# Tuning a minibinder against an Aeromicrobium 4Fe-4S protein

The target, a 4Fe-4S single cluster domain-containing protein from Aeromicrobium (possibly just one domain of it): MVAAAELSVHRLAAPITSLGPGRRAGLWVQGCSIGCAGCASTDTWDGADGQRLPVSTLARQVADLLDGEALDGLTISGGEPFQQADALADCLDLLRAAGALADRDVLVFTGYAAPRARRLSTRLWEHADAVVAGPYRADQPGDGWLRASGNQQLLHLTPLGHERFVDPERATTVNVTVSGGSLVMAGLPAAGDLDRFRAEMSRRGIDFPEVSWQS

The starting design, a 91-residue minibinder: MKKIKKYFFSYGGIDISLTGIKYSEDEPRKFLIEIQAKNKEDALVIFAEMMLAFSEIFKERKKENKKSDKPEKFIMNINVDGEEYTYEYKD

Computed backbone of the complex, before any changes:
């Protein structure tokens, strides 16, 4: 009703490449009453911990990121987006009116099952090109991409969603930077790969000491 | 704050220091390897050995992944002094 509708936000960041295709803006909302066991984002559960922003302010910030970083899409996650669905839909309306989402897809993560998320807000649901729906369940392996656990469902809701959210090639990626004499390598290996790497490097004459697990 | 120790090796006349291999159990098994050599040429020699080591890992992974109906790719993204390359390991 009042023009000062607000959204509780945990984080806005770009570019993000791990939560959808291409380069993305990531919007994590604050507040979640679902409380999935083993959830990696528990710091987003308490709605009082977020920054409350007017929807018009947030829309401007997101538009600036999308244009300034030449991003391909917007990913909405965090706590539970469908618990702030009206504010998010208002924000998305503003972004579309400004042309900020032209040829840019919208991906939404929700801990609700798809039928329930859709019933909670048709407005937010219809803004999405793709949705990952369902609570996180630590005992069900994910797909190594967007579904963190196997019970979750990836839904393509629009032609753009069908175009952009094609199952990725299954890939292991390692990143290497060499700058001067400095060599830094990082990646997402399968279990056992590091042991094999250590053994193979030892055969080549370079021993890597015991792996440190301390965080 | 994590305690970081350095280890020193000499490989074919190339002196390096490294921190060992670190990884996290809390997310998709992220690892980090940090090596310091005297100069870029020495670092690149060590990198070449690491590329060969990963080639052997890729061969073994393919044998173990025959249960998958999708081919698995093994990709290395390389940045040398700001220049970027992508290398895909293949049979």
């Amino acid at each position: 009703m009042v023009a000062a509708a607000e959204l509780s936000v945990h984080r806005l960041a770009a570019p993000i490449t791990s939560l959808g295709p291409g380069r993305r803006a990531g919007l994590w909302v604050q507040g979640c009453s679902i409380g999935c066991a083993g959830c990696a984002s528990t710091d987003t559960w308490d709605g009082a911990d977020g920054q409350r922003l007017p929807v018009s302010t947030l829309a401007r910030q997101v538009a600036d990121l999308l244009d300034g970083e030449a991003l391909d899409g917007l990913t909405i996650s965090g706590g539970e987006p469908f618990q702030q669905a009206d504010a998010l839909a208002d924000c998305l309306d503003l972004l579309r009116a400004a042309g900020a989402l032209a040829d840019r897809d919208v991906l939404v993560f929700t801990g609700y099952a798809a039928p329930r998320a859709r019933r909670l807000s048709t407005r937010l649901w219809e803004h999405a090109d793709a949705v990952v729906a369902g609570p996180y369940r630590a005992d069900q392996p994910g797909d190594g991409w967007l579904r963190a656990s196997g019970n979750q469902q990836l839904l393509h809701l629009t032609p753009l969603g069908h175009e952009r959210f094609v199952d990725p090639e299954r890939a292991t990626t390692v990143n290497v930077t060499v700058s001067g004499g400095s060599l830094v390598m990082a990646g997402l290996p399968a279990a056992g790969d590091l042991d094999r790497f250590r053994a193979e490097m030892s055969r080549r004459g370079i021993d890597f000491p015991e792996v440190s697990w301390q965080s | 704050m994590k305690k970081i120790k350095k280890y020193f090796f000499s490989y074919g006349g190339i002196d390096i220091s490294l921190t060992g291999i670190k990884y996290s159990e809390d997310e998709p098994r992220k690892f980090l390897i940090e090596i310091q050599a005297k100069n870029k040429e020495d670092a690149l020699v060590i990198f070449a050995e690491m590329m060969l080591a990963f080639s052997e890992i890729f061969k073994e992974r393919k044998k173990e992944n025959k249960k998958s109906d999708k081919p698995e790719k093994f990709i290395m993204n390389i940045n040398v002094d700001g220049e970027e390359y992508t290398y895909e390991y293949k049979d």

The site centers on a pair of target strands, roughly V174 to G187, and the neighboring helix from D193 to R204. The binder's third and fourth strands pair with those strands through backbone hydrogen bonds. Its first helix covers the target's hydrophobic L183, M185, F197 and M201, with salt bridges around the rim.

Every structure and binding outcome here is a computational prediction, with nothing measured. Each variant is built on, and compared with, the best design up to that point, which I call the working design.

## The helix rim and the flanking strands

Changing L to W at position 52 leaves computed binding about where it was. The binder's L52 rests against target R204, whereas the bigger tryptophan only grazes it. The extra bulk apparently finds nothing to fill on this edge of the helix, and the leucine stays.

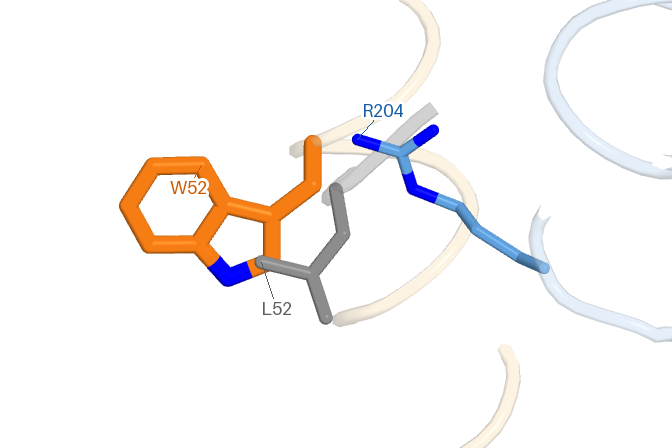
L to W at position 52 beside target R204, with the old side chain in gray, the new one in orange and target residues in blue. Throughout, dashed lines are the polar contacts of just the one model drawn; the description keeps to bonds found in a majority of the models.

The next variant combines Y to K at position 23, L to V at position 52 and N to I at position 79. Computed binding goes down sharply. On the binder's second strand, Y23 lies against target L194 and W213, but lysine gives up both and just brushes target S212. The binder's V52 and I79 keep their predecessors' contacts, so the lost aromatic packing is a reasonable suspect, though it is not tested alone.

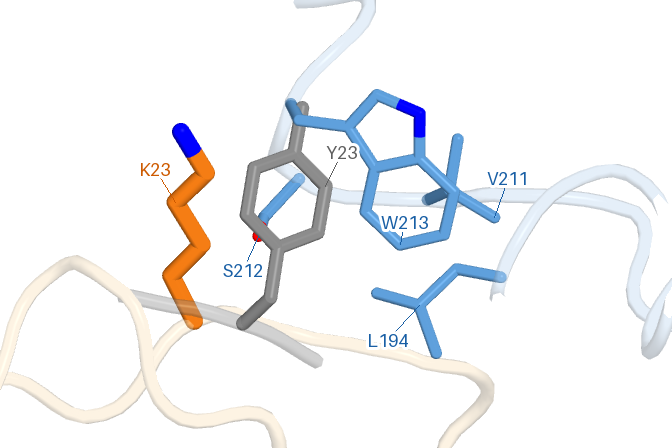
Y to K at position 23, with target L194, V211, S212 and W213.

Together, R to E at position 61, E to V at position 64 and E to Q at position 72 are predicted to weaken binding greatly. No reliable bound arrangement emerges. In the working design, the binder's R61 and E64 form salt bridges with target D193 and R196 respectively, and its E72 hydrogen-bonds to target T172. Reversing one charge and removing its neighbor plausibly spoils that complementary patch.

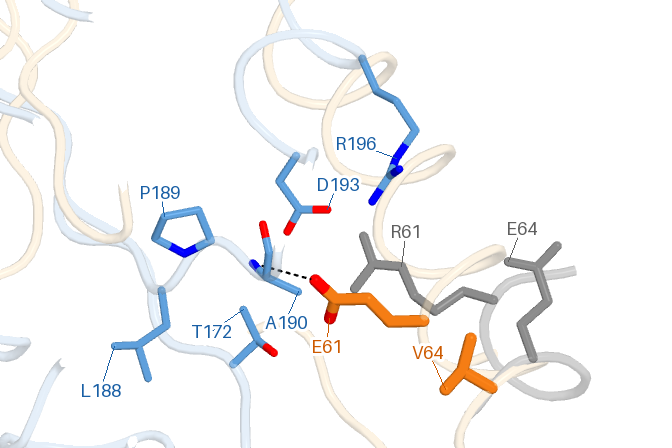
R to E at position 61 and E to V at position 64, near target T172, D193 and R196.

## The binder's loops and tail

With A to E at position 37, computed binding goes down. This loop residue follows the third strand and makes a backbone hydrogen bond to G181 in the target's turn. Glutamate keeps the bond and leans on that glycine, but the binder's Q36 loses its own bond there, and its I33 and I35 lose target F208. A negative charge here may unsettle the adjoining strand.

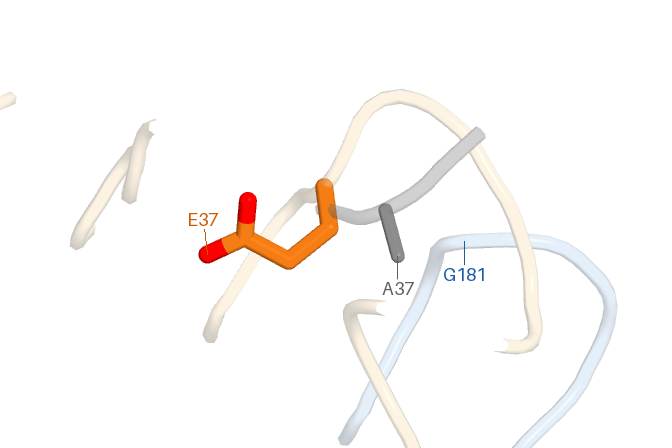
A to E at position 37, next to target G181.

A lone change of D to N at position 91 is predicted to weaken binding severely. The binder's last residue has no consistent contact with the target to begin with, yet the variant cannot be placed with any certainty. The contacts do not explain this result.

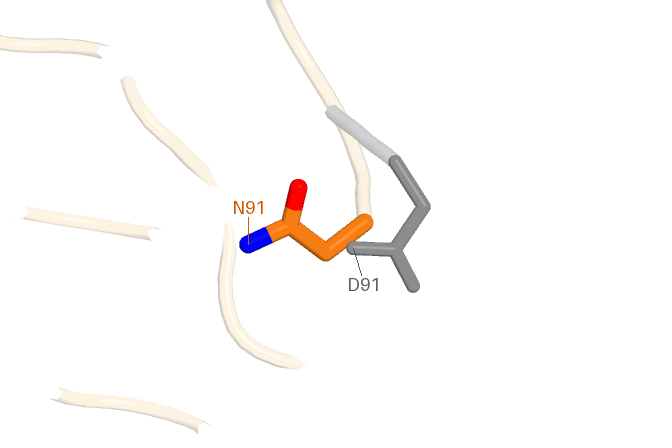
D to N at position 91, with the variant laid onto the earlier design's pose and no target residue close enough to show.

Computed binding also goes far down with K to E at position 30, E to D at position 64 and D to N at position 81. Beforehand, the binder's K30 touches target L188, its E64 pairs with target R196, and its D81 bonds to the backbone of target V178 and G180. The shorter acid at 64 might fall short of its partner, but without a dependable model of the complex, that is a guess.

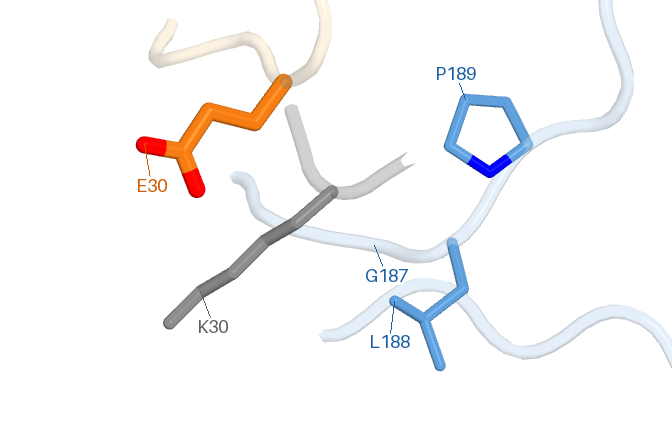
K to E at position 30, laid onto the earlier design's pose near target G187, L188 and P189.

Another variant has N to L at position 39, L to N at position 44 and D to E at position 81, and it is predicted to weaken binding a great deal. The binder's E81 preserves the old hydrogen bonds and adds contact with target S179, while position 39 loses only a marginal touch. On the helix, L44 sits against target V178, which asparagine hardly reaches. Putting a polar group at that hydrophobic contact may contribute to the drop.

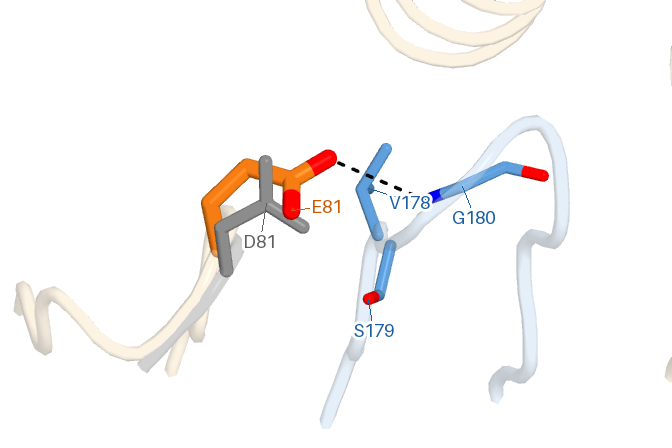
D to E at position 81, with the old binder laid onto the new pose beside target V178, S179 and G180.

## The helix face and the second strand

Combining A to D at position 37, E to R at position 49 and F to A at position 54 sends computed binding far down. The prediction settles on no clear complex. The binder's E49 had a salt bridge to target R204, which arginine would repel, and its F54 covered target V174, M185 and F197, which alanine is too small to do. Position 37 also turns acidic again, so any of these could be responsible.

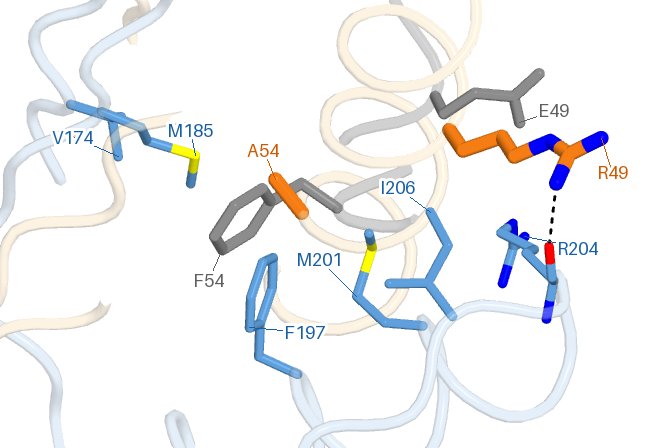
E to R at position 49 and F to A at position 54, with target V174, M185, F197 and R204.

On its own, I to Y at position 57 is predicted to weaken binding drastically. The binder's I57 nestles against D193, R196 and F197 of the target helix, and the tyrosine variant has no trustworthy placement. The likely reading is that the gap between the helices is too tight for a large ring.

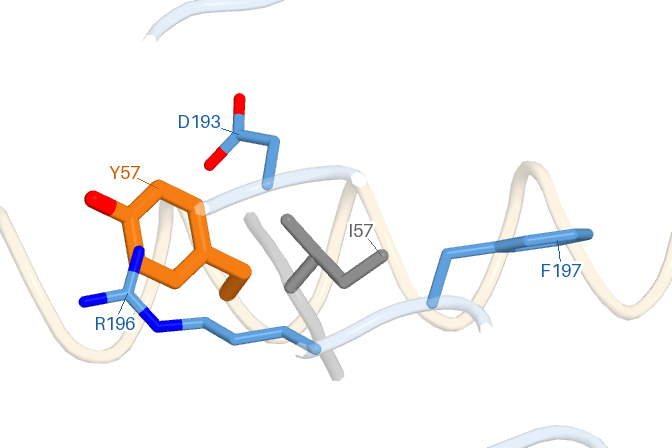
I to Y at position 57, laid onto the earlier design's pose against target D193, R196 and F197.

With I to L at position 21, F to W at position 54 and I to V at position 57, computed binding goes up. The binder's W54 and V57 keep the same target partners as before. Its L21 holds on to target F208 and the backbone bond to target S212, while trading target F197 and V211 for L194 and W213. A larger ring beside a smaller aliphatic residue may fill the core better, although no change can take sole credit. This variant becomes the working design.

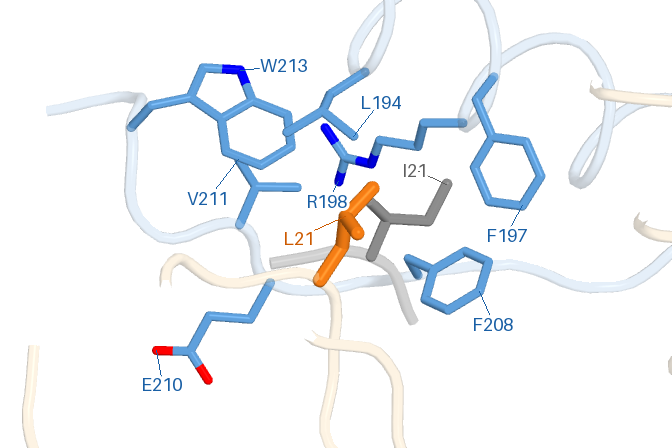
I to L at position 21, among target L194, F197, F208, V211 and W213.

## The strand pairing and the target's turn

The set of Y to K at position 7, E to N at position 27 and N to D at position 77 is predicted to strengthen binding. On the first strand, K7 replaces tyrosine's contacts with target P209 and E210 by a salt bridge to target D207. The binder's N27 drops a hydrogen bond to target S18, while its D77 keeps the backbone pairing and gains hydrogen bonds to target T17 and T172.

The binder also shifts, bringing its R29 against target A191 and its K30 into a hydrogen bond with target S77. The gain may come from the new polar contacts, the new seating or both. All three changes are carried forward.

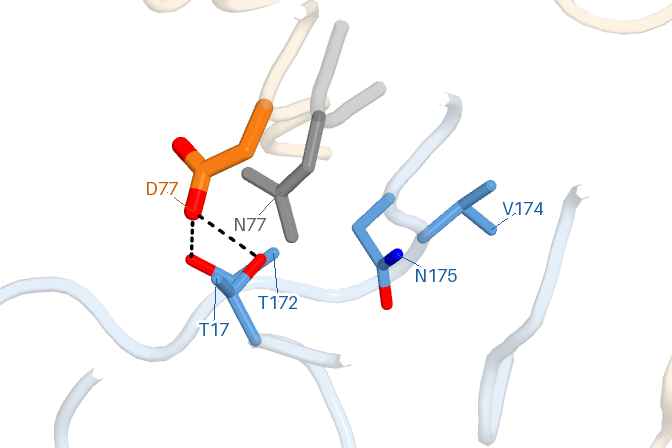
N to D at position 77, with the old binder laid onto the new pose near target T17, T172, V174 and N175.

Computed binding goes up with A to M at position 37. Methionine makes the same backbone bond to target G181 as alanine, so its own contacts do not account for the gain. Elsewhere, the binder's F47 picks up target L183, and its Y23 gains target L194 and a bond to the backbone of target P209. Since glutamate fared worse here, charge may matter more than length. M37 joins the working design.

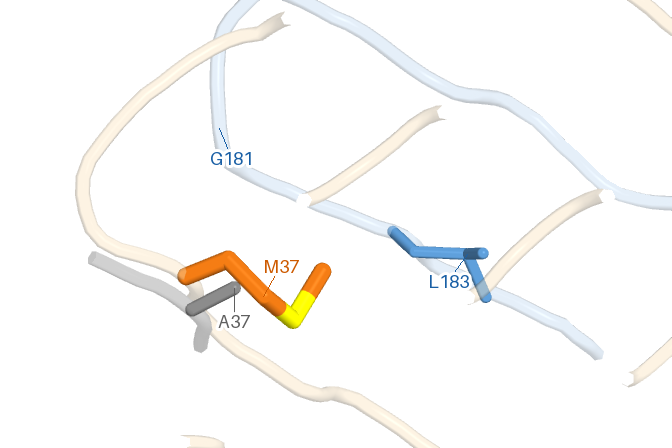
A to M at position 37, beside target G181 and L183.

Next come Q to E at position 36, F to L at position 74 and N to D at position 79, which are predicted to weaken binding substantially. The binder's E36 bonds to target S182 instead of G181, and its L74 touches target T172 where phenylalanine met V174. Its D79 retains the backbone pairing, but the whole binder moves and its F47 loses target L183. Intact strand pairing is apparently not enough to protect the surrounding packing.

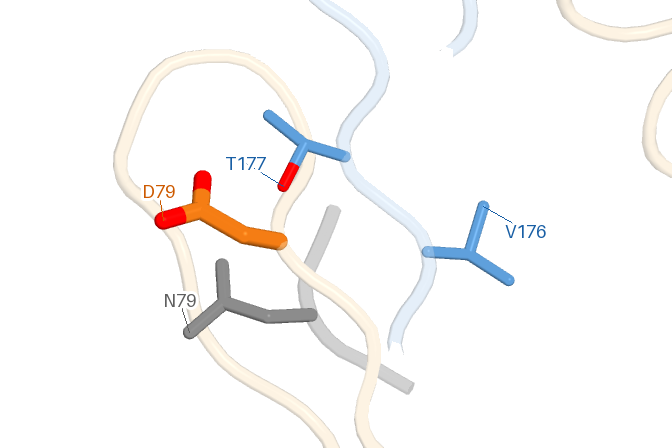
N to D at position 79, alongside target V176 and T177.

Swapping I to T at position 75 makes little difference to computed binding. Threonine keeps this fourth-strand residue's backbone bonds to target T173 and V174 and its contact with target R170 and T172, losing target A171. Both side chains are beta-branched and suit a strand, which may be enough here. The working design keeps isoleucine.

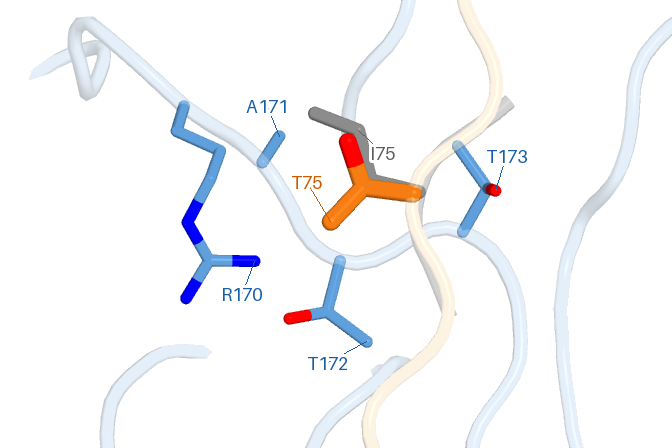
I to T at position 75, with target R170, A171, T172 and T173.

## The central strands and the hydrophobic core

After E to S at position 25, computed binding is essentially unchanged. In this binder loop, glutamate hydrogen-bonds to the backbone of target G79, whereas serine lies against target W213. The original bond seems replaceable, but with no clear gain the change is not kept.

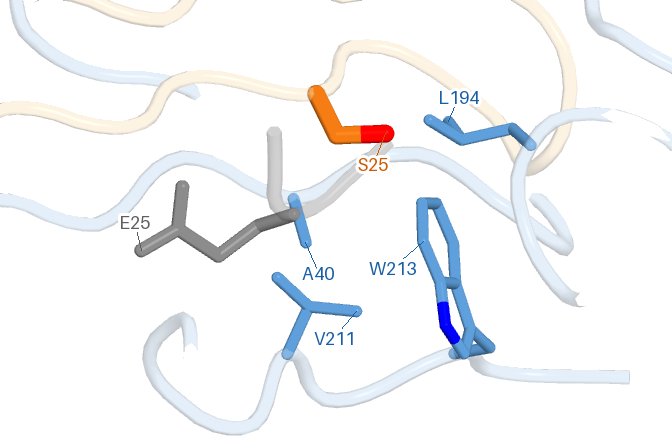
E to S at position 25, with the old binder laid onto the new pose near target A40, L194, V211 and W213.

Going from W to V at position 54 is predicted to weaken binding. The binder's tryptophan spans target V174, M185, D193 and F197, while valine reaches only M185 and F197. This single change suggests the core needs a large side chain here, consistent with the poor showing of the alanine-containing variant.

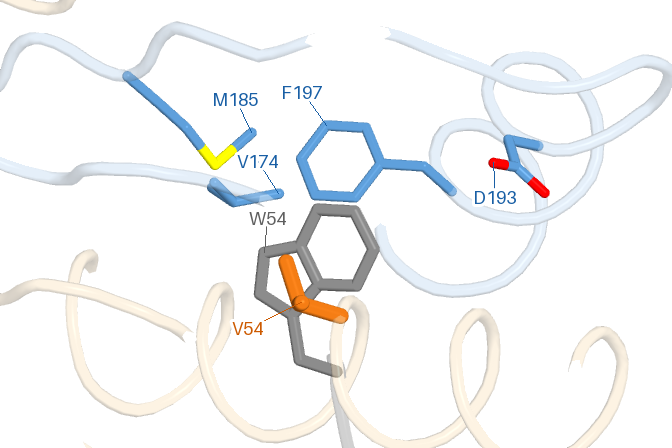
W to V at position 54, with target V174, M185, D193 and F197.

Computed binding holds about level with Y to E at position 23, I to T at position 33 and Q to E at position 36. The binder's E23 leaves the tyrosine's patch around target L194 and V211, and instead hydrogen-bonds to target W28 and S77. Its T33 keeps the backbone bond to target M185 and contact with F208, and its E36 again bonds to target S182.

So the ring at 23 is dispensable in this setting, perhaps because glutamate finds new partners, which the earlier lysine hardly did. E36 is also tolerable in this company. The working design stays as it is.

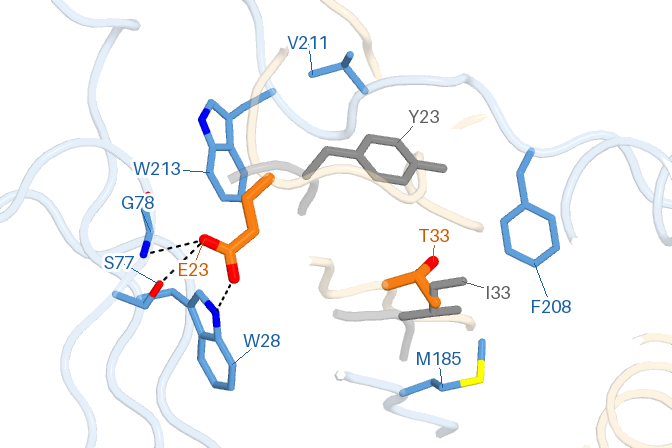
Y to E at position 23 and I to T at position 33, with target W28, S77, M185, F208 and W213.

A variant with R to I at position 29, I to D at position 33 and L to A at position 44 makes computed binding go down steeply. The binder's R29 reaches across target Y136, L188 and A191 and bonds to the backbone of target A148 and P189, but isoleucine makes no lasting contact. Its D33 loses the pairing with target M185, its A44 gives up a faint touch on target V178, and the binder shifts. Losing the arginine and putting a charge near the hydrophobic core are both plausible causes.

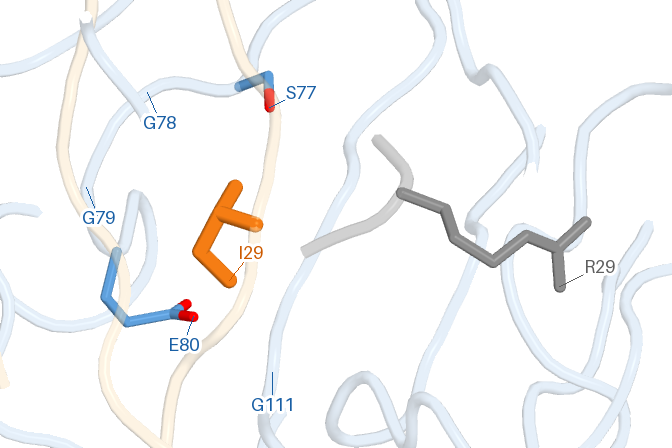
R to I at position 29, with the old binder laid onto the new pose near target S77, G78, G79 and E80.

## The resulting interface

The best design overall: MKKIKKKFFSYGGIDISLTGLKYSEDNPRKFLIEIQMKNKEDALVIFAEMMLAWSEVFKERKKENKKSDKPEKFIMDINVDGEEYTYEYKD

It differs from the start by K7, L21, N27, M37, W54, V57 and D77. Its predicted binding is far stronger, and its interface is modelled with confidence.

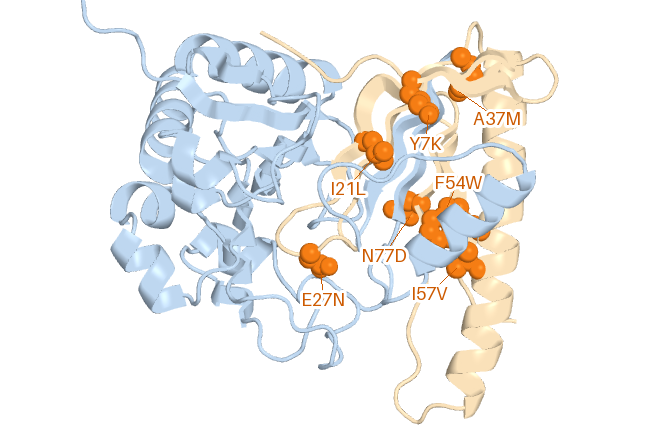
The whole final complex, with the target in pale blue, the binder in pale orange and the side chains that differ from the start as orange spheres.

For this target, the predictions favor backbone pairing on both sides of its strand pair, through binder positions 31 to 37 and 75 to 81. Between those strands, the binder's F31, F47, M50 and W54 supply hydrophobic cover for target V174, L183, M185 and F197. Position 54 does best with a large aromatic, position 57 with a compact aliphatic, and position 37 with methionine rather than an acid.

Around that core, the favored design matches charges, with its E49, R61 and E64 facing target R204, D193 and R196. Its R29 and D77 add hydrogen bonds, though the evidence for these polar positions comes only from combined changes. Positions 25, 52 and 75 allow some freedom.

The predictions argue against tyrosine at 57, a small residue at 54, glutamate at 37 and, for unexplained reasons, asparagine at 91. More tentatively, they disfavor reversing the rim charges or placing an acid at 33.